# Minibinder against the metallopeptidase domain: substitutions at the interface

The binder covered a largely greasy surface of the target. At its center ran an exposed strand, Phe49 to Tyr54, ending near Ile56. On one side lay a helix with Tyr85, Val86, His89, Glu90 and His93, with Phe128 nearby. On the other was a hydrophobic patch formed by Leu42, Phe53, Val62, Trp142, Leu147, Leu149 and Phe151. His89, Glu90 and His93 belong to the HExxH motif typical of zinc metallopeptidases.

The target is a metallopeptidase domain-containing protein, and the sequence shown may be one domain of it. Structures and outcomes alike were computed; no binding was measured, and whether any of these designs really binds is unknown.

Target sequence: MDFPRKLAESDALADVFELVKRAVDAVLGRNRGGLMLALADLGNSPQGFLGAFYPIASNVIVMNKVPLVRIRETNPELYRHYAFYVLLHEYLHALGFVDELACREQARRIAETLFGPEHLVTQVATDFSRFFPSLVFPDAAWQPQELSLEFVPGFDRGSASYFR

The starting minibinder had 69 residues. Its strand 3 (Ile64 to Gln69) paired with the target's exposed strand through backbone hydrogen bonds, while helix 1 lay across the hydrophobic patch. Helix 2 reached the target only at its edge, near Pro55.

Starting binder sequence: SFREIVLEIIKRVLKPLVKIFLGDDPEDEEEEKKRKKFAESLGAELIVDPETGEEDFVVNEEKIGVHLQ

Predicted structure:
Amino acid sequence: MDFPRKLAESDALADVFELVKRAVDAVLGRNRGGLMLALADLGNSPQGFLGAFYPIASNVIVMNKVPLVRIRETNPELYRHYAFYVLLHEYLHALGFVDELACREQARRIAETLFGPEHLVTQVATDFSRFFPSLVFPDAAWQPQELSLEFVPGFDRGSASYFR
Amino acid sequence: SFREIVLEIIKRVLKPLVKIFLGDDPEDEEEEKKRKKFAESLGAELIVDPETGEEDFVVNEEKIGVHLQ
Repeated sequence: MDFPRKLAESDALADVFELVKRAVDAVLGRNRGGLMLALADLGNSPQGFLGAFYPIASNVIVMNKVPLVRIRETNPELYRHYAFYVLLHEYLHALGFVDELACREQARRIAETLFGPEHLVTQVATDFSRFFPSLVFPDAAWQPQELSLEFVPGFDRGSASYFR
Repeated sequence: SFREIVLEIIKRVLKPLVKIFLGDDPEDEEEEKKRKKFAESLGAELIVDPETGEEDFVVNEEKIGVHLQ
């Protein structure tokens, strides 16, 4: 599979995630299904932001809408690379890579193997903050009184989870 | 601290998740048990204020994979 071309052709987060699953399966021989993706405004702060999180042993990845909107507004050419890396990171947690350092190294290794050392996905996986330095610190309503969750339709279309 | 901010954010997401999957208010002890079990599957302990009935969540950071920047 031509992963750089497939990523460039991806548009919706659900399509990016299918490519994430293909990437992990190709390098690690691992996969799972039964995942949902929820989008929420998780805020931003001067000290950093929460890009996504995954409760261990659950079926839900929660992804922050704030950086997604800002990337589309400021650097839309980097949107797919950001989405791929963040979903890859959380998918590895969902596969049992719970140690953060090990998870980041696996994500980097998968990116390098399938995209090469010079591709933006690999560069993002190696030094994230270099490519997204302006994502921090909106001062706006990052803590609404009640959060609204938006589930991504068609997420995790792999009906093959039964035998993996 | 930023870590505490992150845990508060996660706590605030758990409330709507419980509402979506299990509804607004427990009608009896069986529903309350289900809500506590569901919170545990999301890496949190559900605590109910005995006076107000208000639900709160104590997040176990070790049970949540996070992408921080």

Each mutant below was compared with the baseline, meaning the best design up to that point. Only a mutant predicted to improve on it became the new baseline.

## 1. Phenylalanine in place of His67

Binder His67 sat in strand 3, facing the target's helix. It packed against target Tyr85, Val86, His89 and Phe128, and its backbone bonded to Gly51, Ala52 and Glu90.

This mutant was much more likely to bind, by the model, and became the baseline. Phe67 kept all of those contacts and also packed against Gly51 and Ala52. A likely reason is that a nonpolar aromatic ring suits this mostly hydrophobic, aromatic pocket better than a polar imidazole.

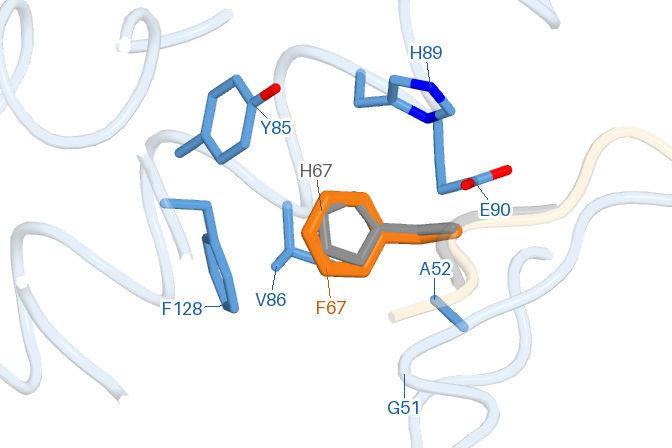
The close-up shows phenylalanine in place of His67, with the old side chain in gray, the new one in orange and target residues Gly51, Ala52, Tyr85, Val86, His89, Glu90 and Phe128 in blue. Throughout, dashed lines are the polar contacts of just the one model drawn; the text goes by what most predictions agree on, which may be fewer bonds.

## 2. Phenylalanine in place of Leu68

Next along strand 3, binder Leu68 packed against target Leu50.

The modelled interface deteriorated badly, and the baseline stayed as it was. Phe68 no longer packed on Leu50, although its backbone bonded to Arg104. Ile9 and Arg12 of the binder also came away from target Trp142. The larger ring probably did not fit where leucine had.

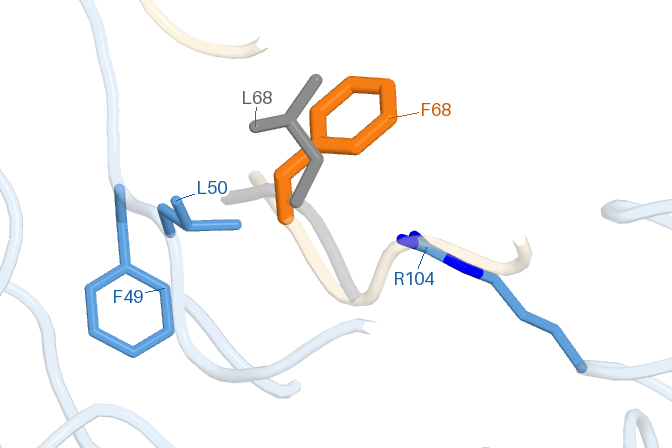
The close-up shows phenylalanine in place of Leu68, with target residues Phe49, Leu50 and Arg104.

## 3. Alanine in place of Leu14

Binder Leu14 lay in helix 1 and made no lasting contact with the target.

This substitution was predicted to be very harmful, and the baseline was kept. The model could not place Ala14 reliably against the target. Direct contacts do not explain the loss; the leucine may have mattered to the binder's own packing, which a much smaller side chain would weaken.

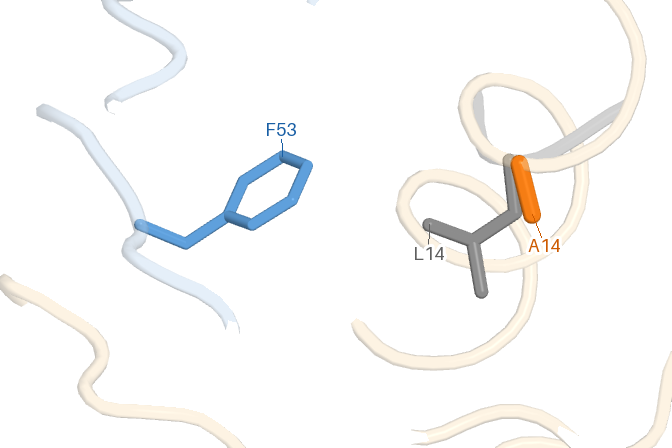
The close-up shows alanine in place of Leu14, with target residue Phe53.

## 4. Valine in place of Ile10

Binder Ile10, also in helix 1, packed against target Phe53.

The mutant was predicted to bind more weakly, so the baseline did not change. Val10 still packed against Phe53. The contact survived in kind, but valine is smaller and probably covered less of the hydrophobic surface.

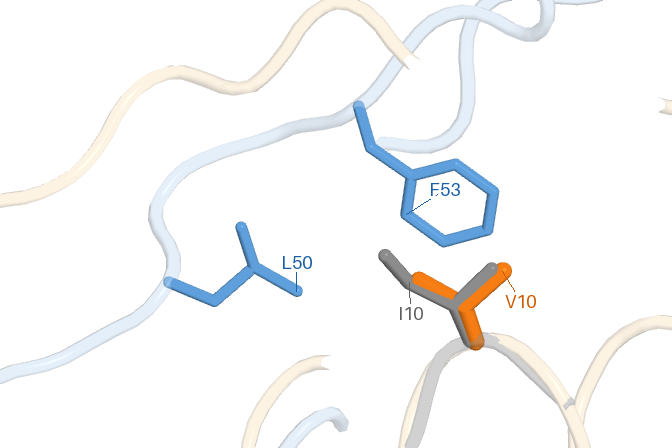
The close-up shows valine in place of Ile10, with target residues Leu50 and Phe53.

## 5. Glycine in place of Leu68

This mutant returned to strand 3, where the baseline's Leu68 packed on target Leu50. Glycine has no side chain to offer there.

The predicted effect was negative, and Leu68 was retained. Gly68 only grazed Phe49 and Leu50. Phe2 of the binder picked up contacts with Ser45 and Leu50, but Ile9 and Arg12 lost theirs with Trp142. Losing the hydrophobic side chain is the likely cause.

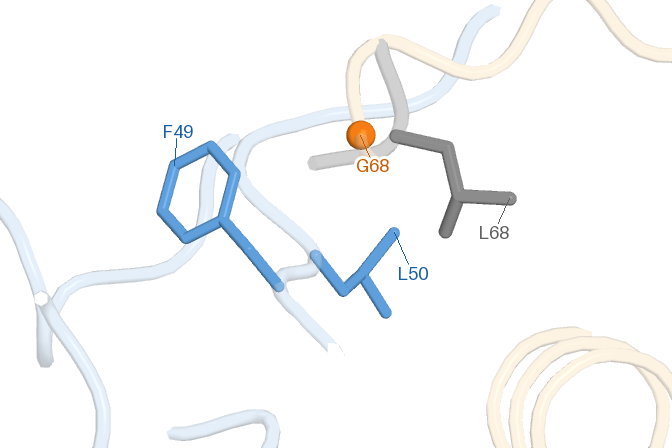
The close-up shows glycine in place of Leu68, with target residues Phe49 and Leu50.

## 6. Tyrosine in place of Glu62

Binder Glu62 sat in the loop leading into strand 3 and did no more than brush target Ile56.

By the model, this mutant was less likely to bind, and the baseline stood. Tyr62 brushed Ile56 just as lightly, and the only recorded change was that binder Arg12 no longer packed on Trp142, some way off. The contacts do not clearly account for the result.

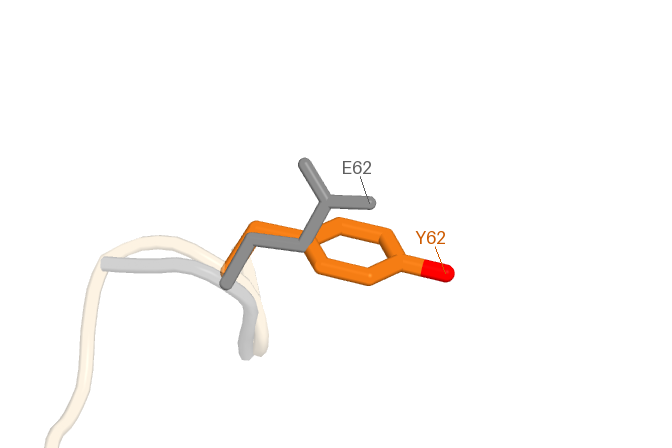
The close-up shows tyrosine in place of Glu62, where no target residue is close enough to be drawn.

## 7. Proline in place of Glu8, phenylalanine in place of Glu40, lysine in place of Gly65

Glu8 in helix 1 and Glu40 in helix 2 made no lasting contact with the target. Gly65, in strand 3, shared a backbone hydrogen bond with target Tyr54.

The triple mutant was predicted to bind more weakly and was not carried forward. Lys65 kept the bond to Tyr54, packed against Ile56, His93 and Val98, and bonded through its side chain to the backbone of Val98. Meanwhile Phe67 lost its backbone bond to Glu90, and Ile9 and Arg12 lost Trp142. Proline generally fits poorly inside a helix and may have contributed, but the three substitutions cannot be separated.

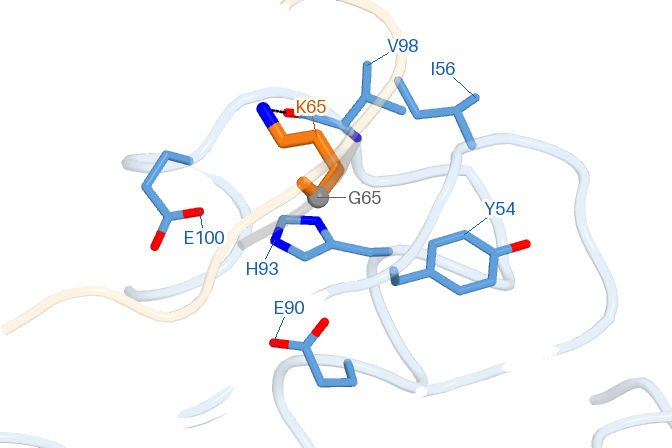
The close-up shows lysine in place of Gly65, with target residues Tyr54, Ile56, Glu90, His93, Val98 and Glu100.

## 8. Proline in place of Ser41, leucine in place of Lys63, serine in place of Phe67

Ser41, in helix 2, grazed target Pro55, Ala57 and Ser58. Lys63, in the loop before strand 3, paired with Ile56 through its backbone. Phe67 filled the aromatic pocket described for the first mutant.

The modelled interface deteriorated severely, and the baseline remained. None of the three new residues could be placed reliably against the target. Replacing a large aromatic side chain with a small polar one may well have hurt, but this mutant alone cannot say which substitution was responsible.

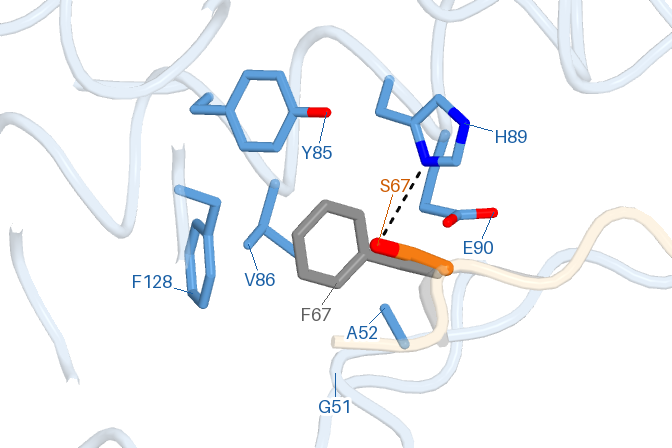
The close-up shows serine in place of Phe67, with target residues Gly51, Ala52, Tyr85, Val86, His89, Glu90 and Phe128.

## 9. Asparagine in place of Lys63, serine in place of Gly65, glycine in place of Gln69

Lys63 and Gly65 were paired through their backbones with target Ile56 and Tyr54. Gln69, the binder's last residue, paired with Phe49 and packed against Phe49 and Phe128.

Together these were predicted to be harmful, and the baseline held. All three backbone pairings survived. Ser65 even gained hydrogen bonds to Glu90 and to the backbone of Tyr54, along with packing on His93. Gly69, however, lost its packing on both phenylalanines, and Phe67 lost its backbone bond to Glu90. The missing side chain at 69 may have weighed against the mutant, though the effects were not isolated.

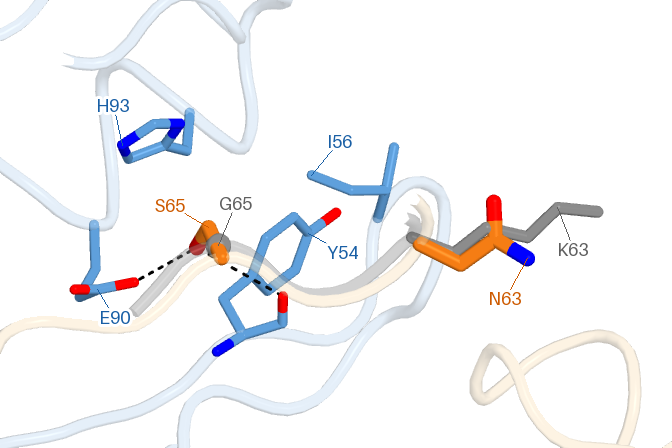
The close-up shows serine in place of Gly65 and asparagine in place of Lys63, with target residues Tyr54, Ile56, Glu90 and His93.

## 10. Serine in place of Phe67

Here the serine seen in the eighth mutant was tested alone. Phe67 packed against Gly51, Ala52, Tyr85, Val86, His89 and Phe128.

On its own, the substitution was predicted to weaken binding greatly, and Phe67 stayed. Ser67 kept its backbone bonds to Gly51, Ala52 and Glu90 but packed only on Ala52. With the backbone contacts intact, the lost aromatic packing is the likely reason.

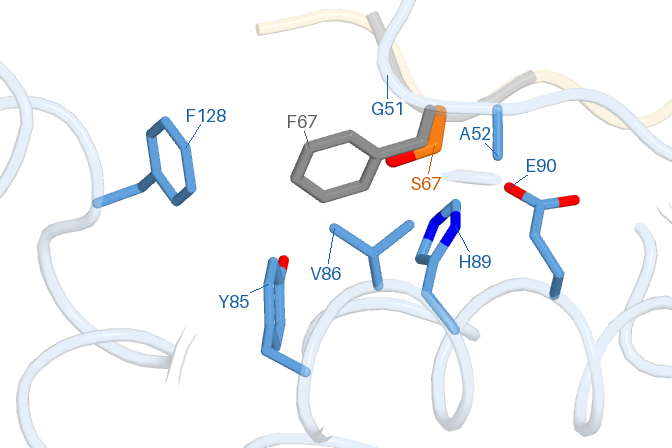
The close-up shows serine alone in place of Phe67, with target residues Gly51, Ala52, Tyr85, Val86, His89, Glu90 and Phe128.

## 11. Isoleucine in place of Ser41

Ser41 lay at the edge of the interface in helix 2, grazing target Pro55, Ala57 and Ser58.

The modelled interface improved, and this mutant became the baseline. Ile41 packed against Ser58, while its neighbor Leu42 gave up its contact with Pro55. A bulkier, nonpolar side chain probably made firmer contact at this edge than serine could.

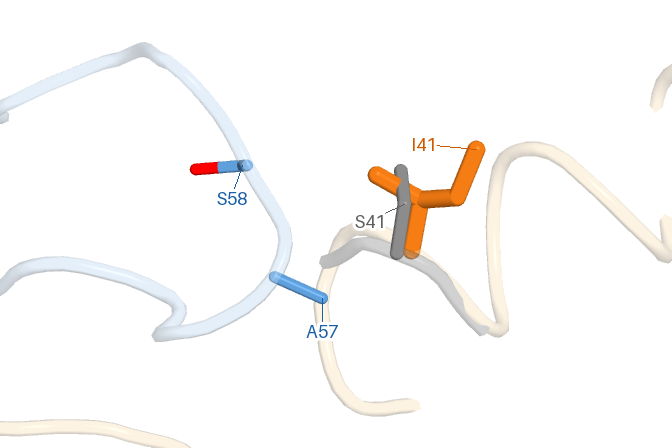
The close-up shows isoleucine in place of Ser41, with target residues Ala57 and Ser58.

## 12. Aspartate in place of Phe67

Phe67 still packed throughout its pocket, close to target Glu90. Aspartate is smaller and negatively charged.

The mutant was predicted to bind more weakly, and the baseline was unchanged. Asp67 kept its backbone pairing with Gly51 and Ala52 but packed only on Ala52 and His89. The loss of aromatic packing, with a negative charge now close to Glu90, probably explains the drop.

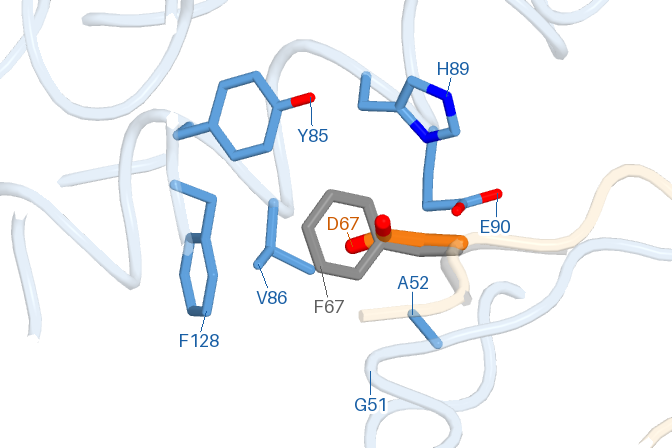
The close-up shows aspartate in place of Phe67, with target residues Gly51, Ala52, Tyr85, Val86, His89, Glu90 and Phe128.

## 13. Valine in place of Leu14, alanine in place of Pro16, leucine in place of Phe38

Leu14 and Pro16 were both in helix 1; the first grazed target Phe53 and the second packed on Leu149. Phe38, in helix 2, made no lasting contact.

The predicted effect was positive, and all three substitutions entered the baseline. Val14 and Leu38 made no lasting contact with the target, and Ala16 only skimmed Leu147 and Leu149. The gain appeared nearby, where the side chain of Arg12 formed hydrogen bonds to the backbone of Pro144 and Gln145. Removing a proline from within the helix may have helped, but no single substitution can be credited.

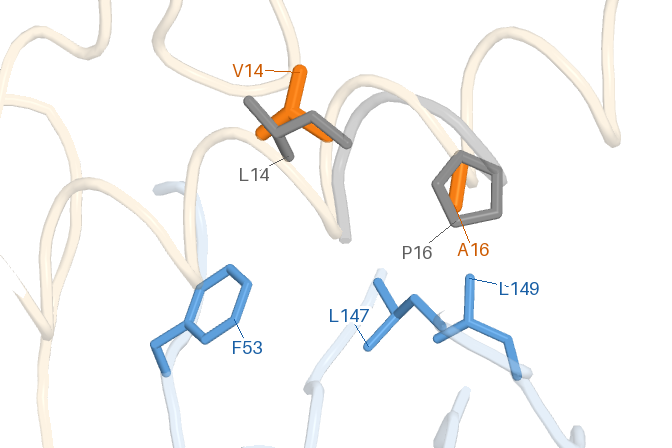
The close-up shows alanine in place of Pro16 and valine in place of Leu14, with target residues Phe53, Leu147 and Leu149.

## 14. Methionine in place of Ile41

The baseline's Ile41 packed against target Ser58.

This substitution was predicted to be harmless but no improvement, so isoleucine stayed. Met41 touched Pro55, Ala57 and Ser58 only lightly. Both side chains are sizable and nonpolar, which may be why the model hardly distinguished them.

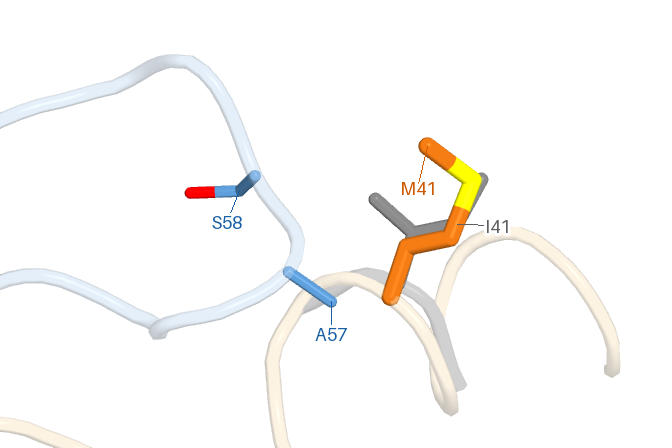
The close-up shows methionine in place of Ile41, with target residues Ala57 and Ser58.

## 15. Serine in place of Glu62

Glu62 still barely reached target Ile56 from its loop.

Predicted binding was about the same, and the baseline was kept. Ser62 touched Ile56 just as faintly, while binder Phe2 lost its contact with Ser45. With so little contact at position 62, neither the charge nor the length of glutamate seems to have mattered much.

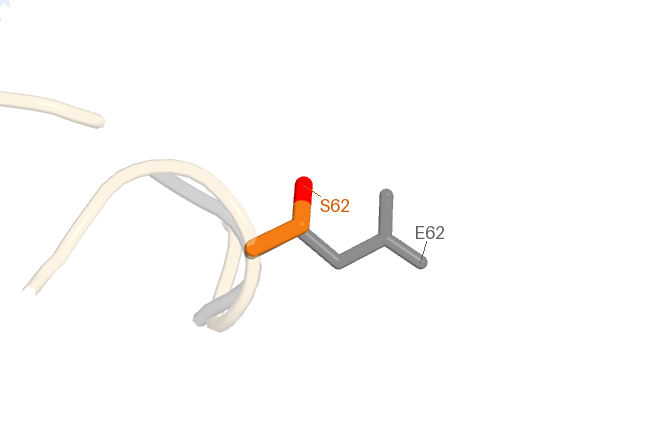
The close-up shows serine in place of Glu62, where no target residue is close enough to be drawn.

## 16. Aspartate in place of Glu8

In the current baseline, Glu8 of helix 1 lightly touched target Gln143.

The model saw essentially no difference, and Glu8 remained. Asp8 touched Gln143 just as lightly. The substitution kept the negative charge and shortened the side chain only slightly, consistent with the neutral result.

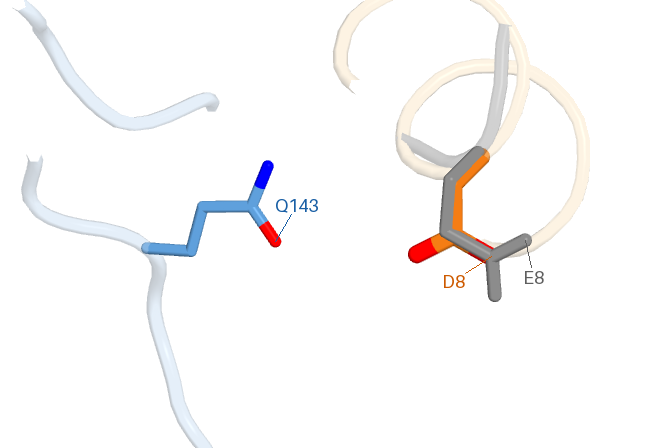
The close-up shows aspartate in place of Glu8, with target residue Gln143.

## 17. Valine in place of Arg12, leucine in place of Val13, leucine in place of Ile41

The side chain of Arg12 bonded to the backbone of target Pro144 and Gln145. Val13, beside it in helix 1, packed on Phe53, Val62 and Leu147. Ile41 packed on Ser58.

This mutant was much less likely to bind, by the model, and was set aside. Val12 packed on Trp142 and Leu147 instead of forming hydrogen bonds, Leu13 added Leu149 to its contacts, and Leu41 merely grazed the target. Val6 and Ile10 both came off Leu50. Valine cannot replace arginine's side-chain hydrogen bonds, which may be part of the cause, but the three effects remain entangled.

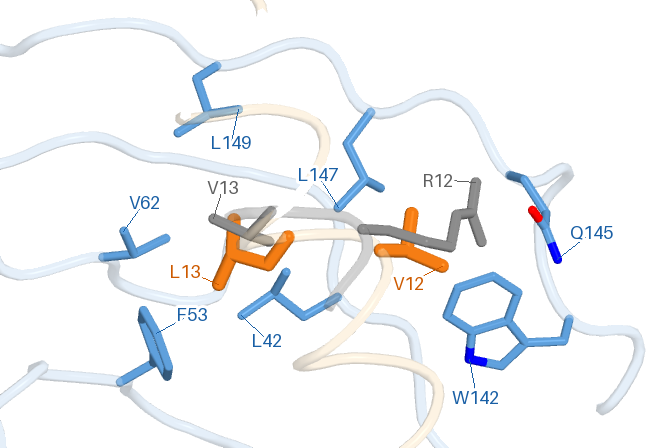
The close-up shows leucine in place of Val13 and valine in place of Arg12, with target residues Leu42, Phe53, Val62, Trp142, Gln145, Leu147 and Leu149.

## 18. Tyrosine in place of Phe67

Phe67 packed against Gly51, Ala52, Tyr85, Val86, His89 and Phe128, with backbone bonds to Gly51, Ala52 and Glu90.

The change was predicted to be neutral, and phenylalanine was kept. Tyr67 preserved the backbone bonds and most of the packing, losing only Phe128; elsewhere, Phe2 lost Ser45. Retaining an aromatic ring probably offset the added hydroxyl.

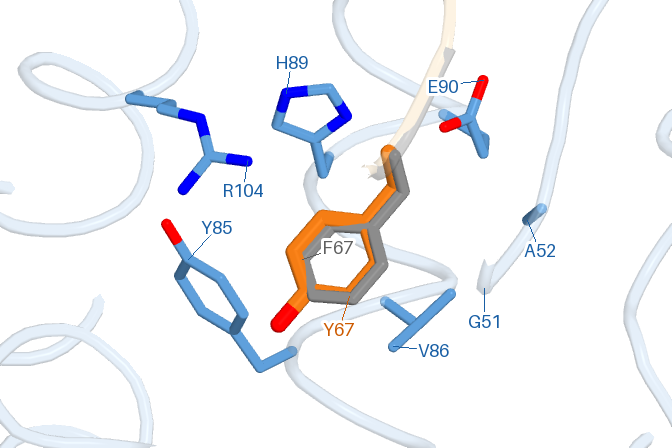
The close-up shows tyrosine in place of Phe67, with target residues Gly51, Ala52, Tyr85, Val86, His89, Glu90 and Arg104.

## The best design

The best design was the baseline set by the thirteenth mutant. It carried Val14, Ala16, Leu38, Ile41 and Phe67, and was predicted to bind far more tightly than the starting binder.

Final binder sequence: SFREIVLEIIKRVVKALVKIFLGDDPEDEEEEKKRKKLAEILGAELIVDPETGEEDFVVNEEKIGVFLQ

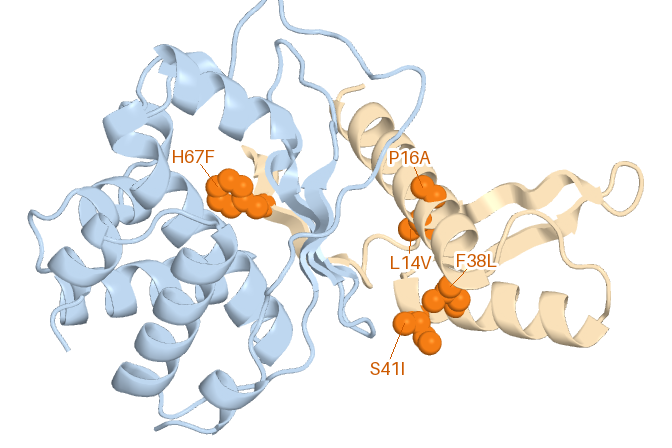
The whole final complex is shown with the target in pale blue, the binder in pale orange and the side chains that differ from the start as orange spheres.

## What this target wants from a binder

The predictions favored an aromatic side chain at position 67 above all. Phenylalanine was much better than histidine and tyrosine matched it, while serine and aspartate were both worse. The pocket formed by Tyr85, Val86, His89 and Phe128 called for a ring, and backbone pairing alone did not make up for its absence.

Position 68 favored leucine over Leu50: phenylalanine and glycine both lost that packing. Around them, strand 3 held its place through backbone pairing with target residues 49 to 56. Changes at 63, 65 and 69 were tried only in losing combinations, so keeping Lys63, Gly65 and Gln69 is the cautious choice, not a proven need.

Helix 1 called for hydrophobic side chains toward Leu50, Phe53, Leu147 and Leu149. Ile10 was preferred to valine. Alanine at 14 was very harmful, whereas valine there was accepted as part of an improved triple mutant. Arg12 appeared useful for its bonds to the backbone of Pro144 and Gln145, although its replacement was never tested alone.

At the edge, position 41 favored isoleucine over serine, with methionine equivalent. Position 62 accepted serine but not tyrosine, and position 8 accepted aspartate. The predictions advise against small or charged side chains at 67, an oversized or missing side chain at 68, and trimming Ile10. Proline within the helices also deserves caution: it appeared in two losing combinations, and its removal in a winning one, but it was never isolated.